Client: What surface of the target does this nanobody cover?

Consultant: A patch of helices and adjoining loops on translation initiation factor 2 subunit beta from Aeropyrum pernix, where hydrophobic side chains lie among polar ones. No binder here has been made or tested, so every structure and binding effect is a prediction.

Client: The target sequence is: MSGSVLDEEAEKLMDYDYLLEKLYKKVPPKSGTSEYRIPEPQIIRIGSQTVIRNFREIAQALKRDPKLVARYLQKELATAASYEEESGQLILNVKVSRKVVNQFLQLFMKTYVRCPTCGSIDTKLLRQERAYMLKCEACGAEQPVKPI

The starting nanobody is: QVQLVESGGGLVQAGGSLRLSCAASGFDLSLYVMAWFRRAPGKEREFVAAINWDDGSTYYADSVKGRFTISRDHAKNTVSLQMNSLRPEDTAVYYCAASGIGLLRNARPENVKYWGQGTRVTVSA

Predicted complex (target, then binder):
């Protein structure tokens, strides 16, 4: 059976608005709390490009594959992103501030890493046919999240 | 829930003016570019105007430059498109859109992350 690329595209049509809304509503806005810290992005801007020199360290702190985090930033920033495995750097084909990069990384943490039920970052993303599932290893909660 | 809701469309005579509005909810607009696209019958969606929400920078398609003005209202969380000197070729469904900053370098519909439902503008001769 030849599943086409269109079948995979159709699976992306799950109700992303519902899933995103559910995730945002479960993560209360807090300031001054003990939030897990993501390393500060070390940014160099070269022409129309932005290079994040410590991207591997950032991905390690997010407990996720650097290629997954790169794909997230590529989609959120609407630009091409290239992760260089040997150097651990990410190249973004857009000029973007450290502040904006950091805010998207914080959103990634809230959306794809932190358990909305208990707040633990001890979680895994499990790929399923039509969605990712966020599974908390601390409390056992499972819930769908929007594919990257 | 992320939503973009357009309003202000309608019928207007050539040479007239119309103001479209787009209310945004469910996400932090300071991370995004807001834009208007339009689709005439039988054609693909095309870029009209964009505004970087954070710094207010504006961008226009050549076909509307000098006639259309995009603006934002931080308090109401809205973006507006003032359309002056309207022509019959401006007839289209107008869509509010949001995406990352890369949209400003390549304003193609496939680079848009969020779409509104659209509002119809008809400009009669």
């Amino acid at each position: 059976m030849s599943g086409s690329v269109l079948d995979e595209e159709a699976e992306k049509l799950m109700d992303y608005d519902y899933l995103l809304e559910k995730l945002y509503k479960k993560v209360p806005p807090k300031s001054g709390t003990s939030e897990y810290r993501i390393p500060e992005p070390q940014i160099i801007r070269i022409g129309s490009q932005t290079v994040i020199r410590n991207f591997r360290e950032i991905a390690q702190a997010l407990k996720r594959d650097p290629k997954l985090v790169a794909r997230y930033l590529q989609k959120e920033l609407a630009t091409a992103a290239s992760y260089e495995e040997e150097s651990g750097q990410l190249i973004l084909n857009v000029k973007v501030s450290r502040k904006v990069v950091n805010q998207f990384l914080q959103l990634f943490m809230k959306t794809y890493v932190r358990c909305p039920t208990c707040g633990s970052i001890d979680t895994k993303l499990l790929r399923q046919e039509r969605a990712y599932m966020l599974k908390c290893e601390a409390c056992g909660a499972e819930q769908p999240v929007k594919p990257i | 829930q992320v939503q973009l809701v357009e309003s202000g469309g309608g019928l207007v005579q050539a040479g007239g003016s119309l103001r479209l509005s787009c209310a945004a909810s469910g996400f932090d607009l300071s991370l995004y570019v807001m834009a208007w696209f339009r689709r005439a019958p039988g054609k693909e969606r095309e870029f009209v105007a964009a505004i970087n929400w954070d710094d207010g920078s504006t961008y226009y398609a050549d076909s509307v430059k000098g006639r259309f003005t995009i603006s934002r209202d931080h308090a109401k969380n809205t973006v507006s498109l003032q359309m002056n000197s309207l022509r019959p070729e401006d007839t289209a469904v107008y869509y509010c859109a949001a995406s990352g900053i890369g949209l400003l370098r390549n304003a193609r519909p496939e680079n848009v992350k969020y779409w509104g439902q659209g509002t119809r503008v008809t400009v009669s001769a």

Numbering runs sequentially along each chain, not by an antibody scheme. Take Gly100→Pro in the binder's CDR3, where the glycine grazes target Glu76, Leu77 and Ala78. True or false: binding changes very little.

Consultant: False; predicted binding deteriorates. The mutant has no reliable placement on the target. Proline restricts the backbone, perhaps more than the loop can accommodate with its present sequence.

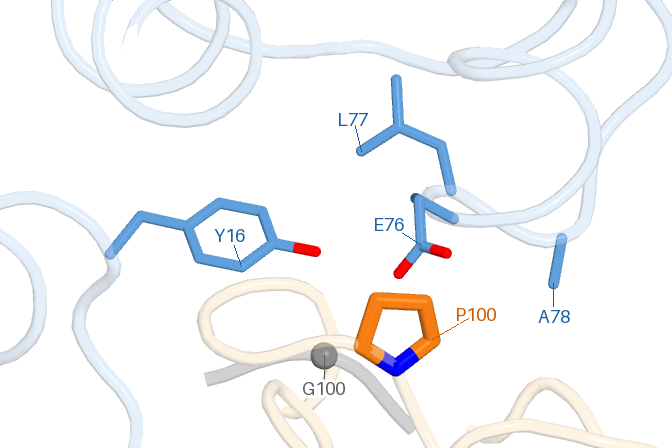
Gly100→Pro near target Tyr16, Glu76, Leu77 and Ala78, with the old binder overlaid on the new pose, the old residue gray, the new orange and the target's blue. Each close-up shows one of several predicted models, with close polar atoms joined by dashes; the text goes by what most predictions agree on, which may be fewer bonds.

Client: Binder Gly102 forms a backbone-to-backbone hydrogen bond with target Leu77. Would Gly102→Ala make a stronger or weaker candidate?

Consultant: Weaker, the prediction suggests, and its position is uncertain. The added methyl may crowd that close backbone approach.

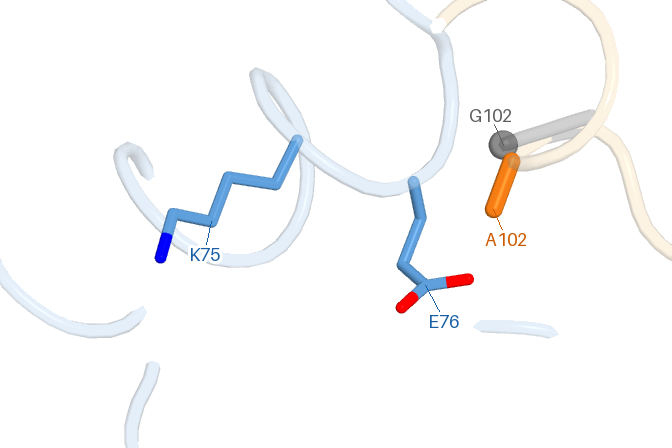
Gly102→Ala with target Lys75 and Glu76.

Client: What verdict would you give Leu29→Asp with Arg105→Ala? Leu29, in CDR1, has no lasting target contact, while CDR3's Arg105 brushes target Ser48, Asn93 and Val94.

Consultant: Unfavourable; computed binding goes down. No dependable pose emerges, and the sparse original contacts don't explain the loss or single out either mutation.

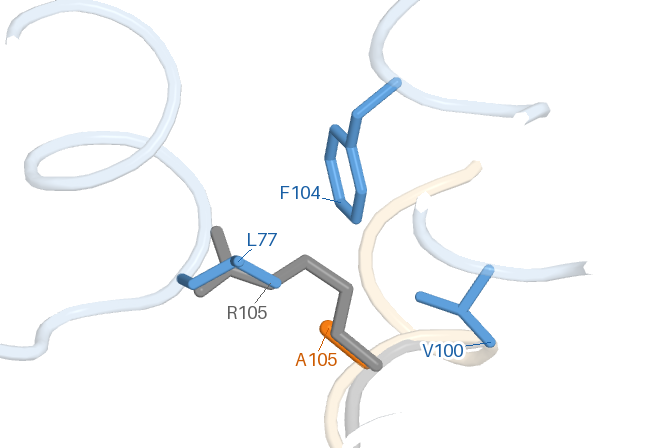
Arg105→Ala with target Leu77, Val100 and Phe104.

Client: Tell me plainly whether Gly100→Pro with Ala107→Pro helps or harms. Binder Gly100 skims target Glu76, Leu77 and Ala78; Ala107, also in CDR3, makes no regular contact.

Consultant: It harms predicted binding, and the new contacts are unclear. A second proline apparently does not relieve whatever strain the first introduces.

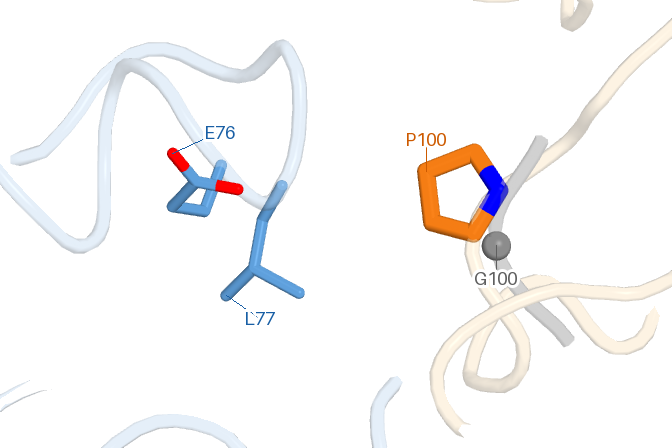
Gly100→Pro with target Glu76 and Leu77.

Client: Leu31 in CDR1 rests against target Gln103 and Phe104. Could Leu31→Val weaken the interaction?

Consultant: Yes, it is predicted to, and the mutant cannot be placed with confidence. Valine is shorter and branches nearer the backbone, so it may not reach that helix as well. The starting sequence remains the working design.

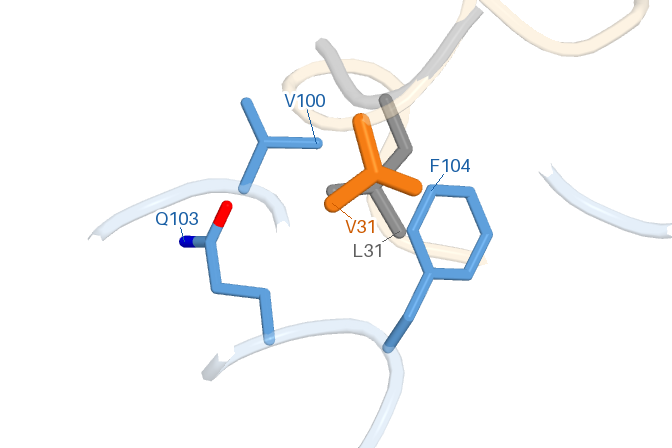
Leu31→Val with target Val100, Gln103 and Phe104.

Client: Now Ser99→Gly with Gly100→Pro. In CDR3, Ser99 lightly touches target Ala78, and Gly100 grazes target Glu76, Leu77 and Ala78. True or false: binding changes very little.

Consultant: False; predicted binding improves, and this becomes the working design. Gly99 makes no steady contact, but Pro100 nestles against target Leu77 and Ala78, and the pose shifts. Binder Asp54 gains a hydrogen bond to target Ser97 and contact with target Val100. Binder Ile101 trades its backbone hydrogen bond with target Leu77 for packing against it. Binder Tyr32 and Lys113 stop packing against target Phe104 and Glu76, respectively.

Since Pro100 alone fares worse, Gly99 makes the difference in this pairing. Its flexibility plausibly lets the proline ring settle onto the hydrophobic patch. What Gly99 would do alone is unknown.

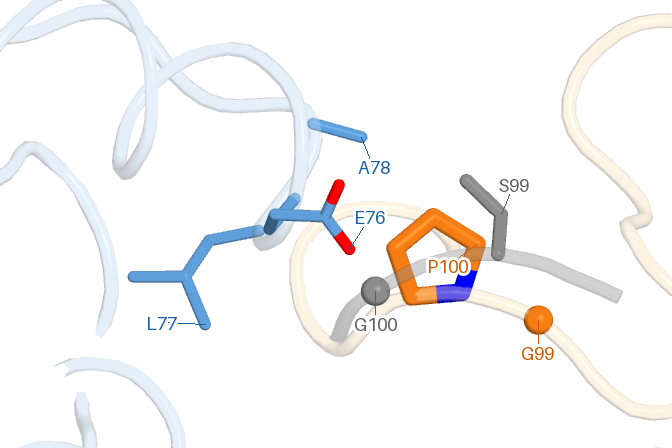
Ser99→Gly and Gly100→Pro with target Glu76, Leu77 and Ala78.

Client: Binder Leu31 now lies against target Val100, Gln103 and Phe104, and binder Gly102 keeps its backbone bond to target Leu77. Is a mutant with Leu31→Val and Gly102→Ala stronger or weaker?

Consultant: Far weaker, by prediction, with no trustworthy pose. Each mutation hurts the starting design separately, so shorter reach and backbone crowding may both contribute.

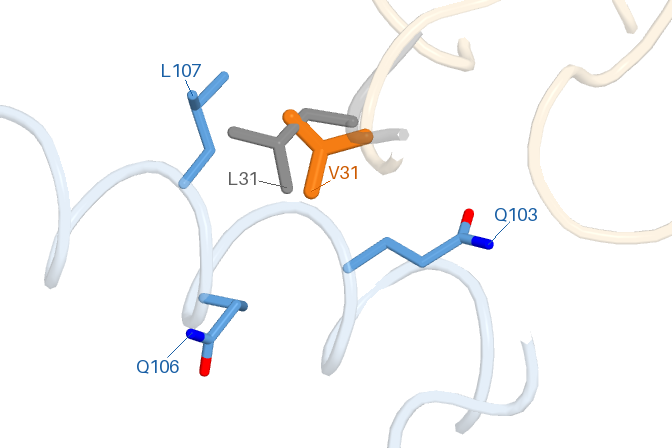
Leu31→Val with target Gln103, Gln106 and Leu107.

Client: Ser30 in CDR1 hydrogen-bonds to target Gln103. What is your verdict on Ser30→Asn?

Consultant: Favourable; modelled binding goes up, and Asn30 joins the working design. Yet it loses that hydrogen bond and only brushes target Lys99, Val100 and Gln103. An amide is reasonable beside lysine and glutamine, but the contacts don't explain the gain.

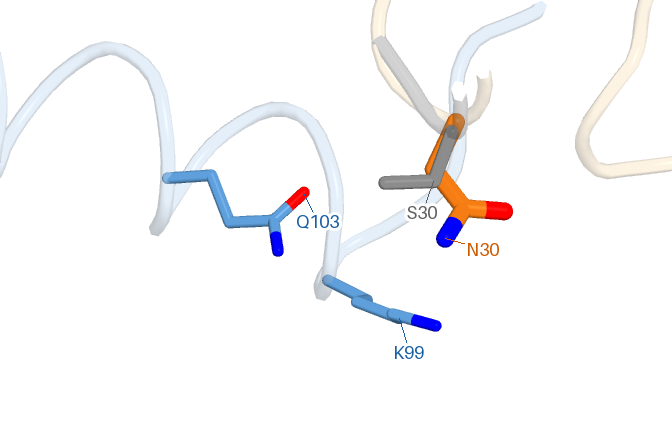
Ser30→Asn with target Lys99 and Gln103.

Client: Ile101 in CDR3 leans on target Leu77. Plainly, does Ile101→Ala help or harm?

Consultant: It harms predicted binding greatly, leaving no clear binding arrangement. Alanine is probably too small to cover the target's leucine as isoleucine does.

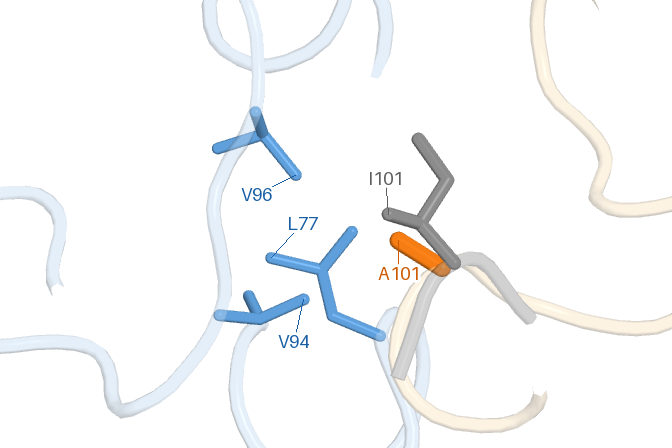
Ile101→Ala with target Leu77, Val94 and Val96.

Client: Could Val33→Thr together with Ile101→Ala weaken the interaction? Val33, in CDR1, has no persistent target contact, and binder Ile101 sits against target Leu77.

Consultant: Yes, it is expected to weaken it severely. The pose is again unreliable. Losing the isoleucine could account for that by itself, so the threonine's effect remains unknown.

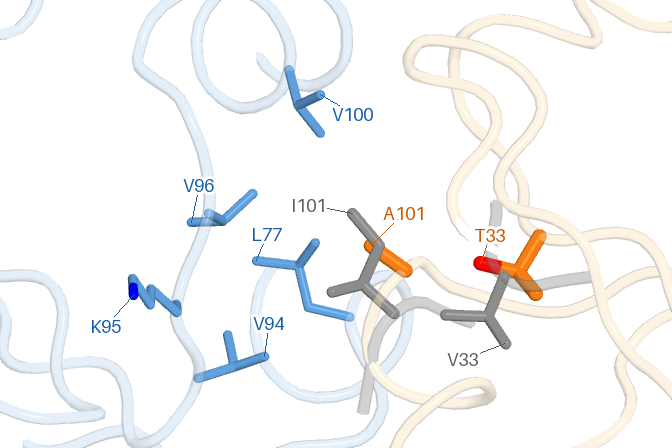
Val33→Thr and Ile101→Ala with target Leu77, Val94, Lys95, Val96 and Val100.

Client: Consider Gly102→Ala alone in the working design, where the glycine bonds to the backbone of target Leu77. True or false: binding changes very little.

Consultant: False; computed binding deteriorates sharply, and no contacts can be assigned with confidence. Binder Leu31 is intact here, so the alanine suffices for a large loss. The site may need glycine's small size or its unusual backbone angles.

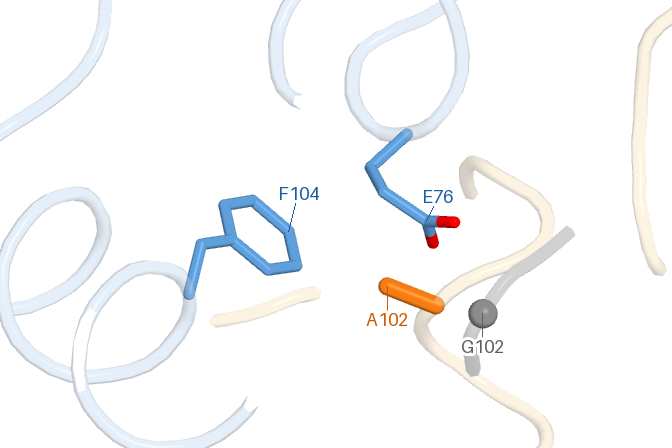
Gly102→Ala with target Glu76 and Phe104.

Client: Binder Leu29 still has no consistent target contact. Would Leu29→Pro be a stronger or weaker candidate?

Consultant: Stronger, it seems from the prediction, and the working design takes it on. Pro29 makes no steady contact either, but its neighbours Asp28 and Asn30 both gain hydrogen bonds to target Gln103. Proline may hold CDR1 in a shape that presents them to the helix.

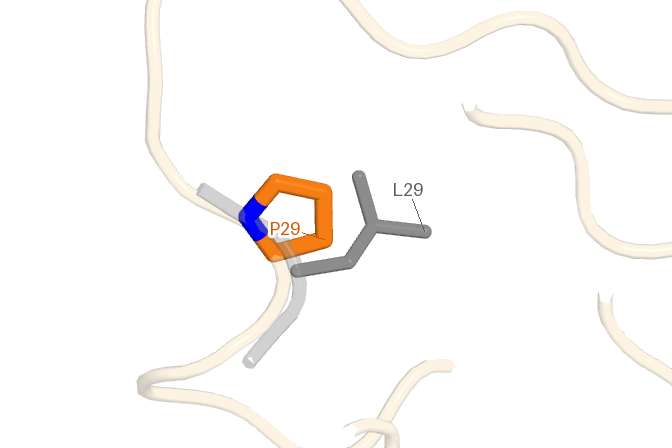
Leu29→Pro, with no target residue near enough to be drawn.

Client: Asp54 in CDR2 hydrogen-bonds to target Ser97 and rests on target Val100. What verdict does Asp54→Asn get?

Consultant: Very unfavourable; predicted binding falls steeply, and the placement becomes doubtful. The side chains are similar in size, which points to charge or hydrogen bonding. A carboxylate may accept the serine's hydrogen bond better, and may suit the nearby positive charge of target Lys99.

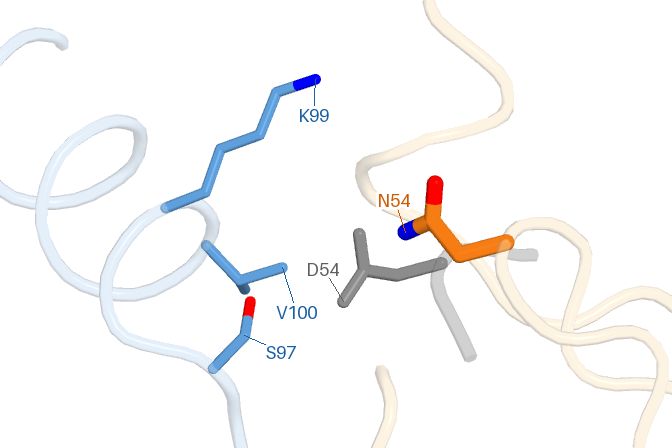
Asp54→Asn with target Ser97, Lys99 and Val100.

Client: With Pro29 in the binder, its Gly102 still bonds to the backbone of target Leu77. Tell me plainly whether Gly102→Ala helps or harms now.

Consultant: It harms modelled binding badly, with no convincing pose. The change in CDR1 apparently leaves this part of CDR3 just as intolerant of a methyl group.

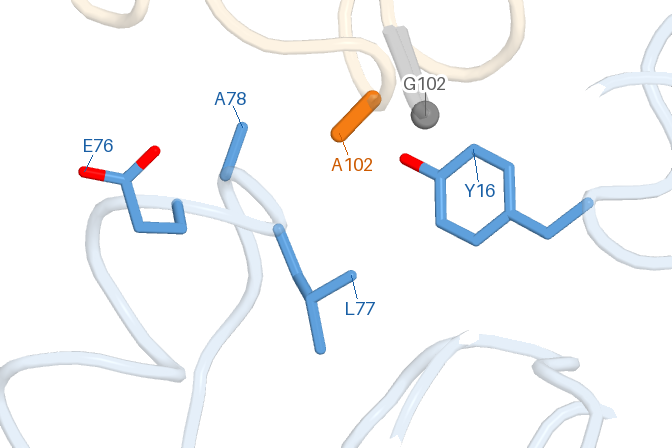
Gly102→Ala with target Tyr16, Glu76, Leu77 and Ala78.

Client: Which design comes out best overall?

Consultant: The one carrying Leu29→Pro, Ser30→Asn, Ser99→Gly and Gly100→Pro. It is predicted to bind far better than the start, with a confidently modelled interface.

Its sequence is: QVQLVESGGGLVQAGGSLRLSCAASGFDPNLYVMAWFRRAPGKEREFVAAINWDDGSTYYADSVKGRFTISRDHAKNTVSLQMNSLRPEDTAVYYCAAGPIGLLRNARPENVKYWGQGTRVTVSA

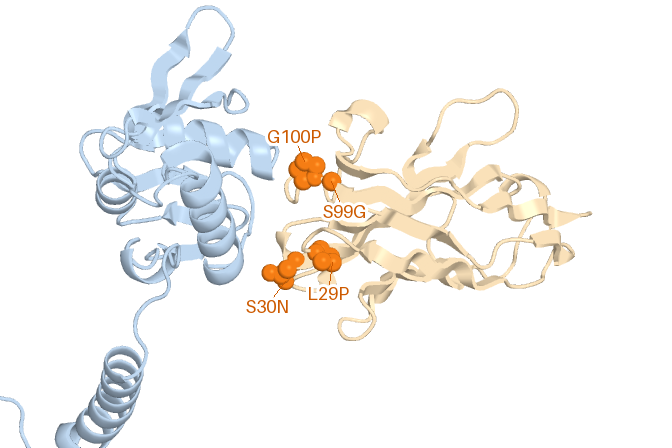
The whole final complex, with the target pale blue, the binder pale orange and side chains that differ from the start as orange spheres.

Client: So what does this target want from a binder?

Consultant: The predictions favour hydrophobic cover from CDR3: Pro100 on target Leu77 and Ala78, a bulky Ile101 on that leucine, and Leu103 on that alanine. Binder Gly102 supplies a backbone hydrogen bond to target Leu77, and the binder's positive Lys113 forms a salt bridge with target Glu76.

In CDR1, they favour Leu31 reaching target Gln103 and Phe104, with polar Asp28 and Asn30 hydrogen-bonding to that glutamine. In CDR2, they favour a negatively charged Asp54 beside target Ser97 and Val100. Binder Pro29 and Gly99 seem to help indirectly, through loop shape.

In the binder, the predictions argue against shortening Leu31 or Ile101, swapping Asp54 for its neutral amide, giving Gly102 even a methyl group, or introducing Pro100 without the glycine before it.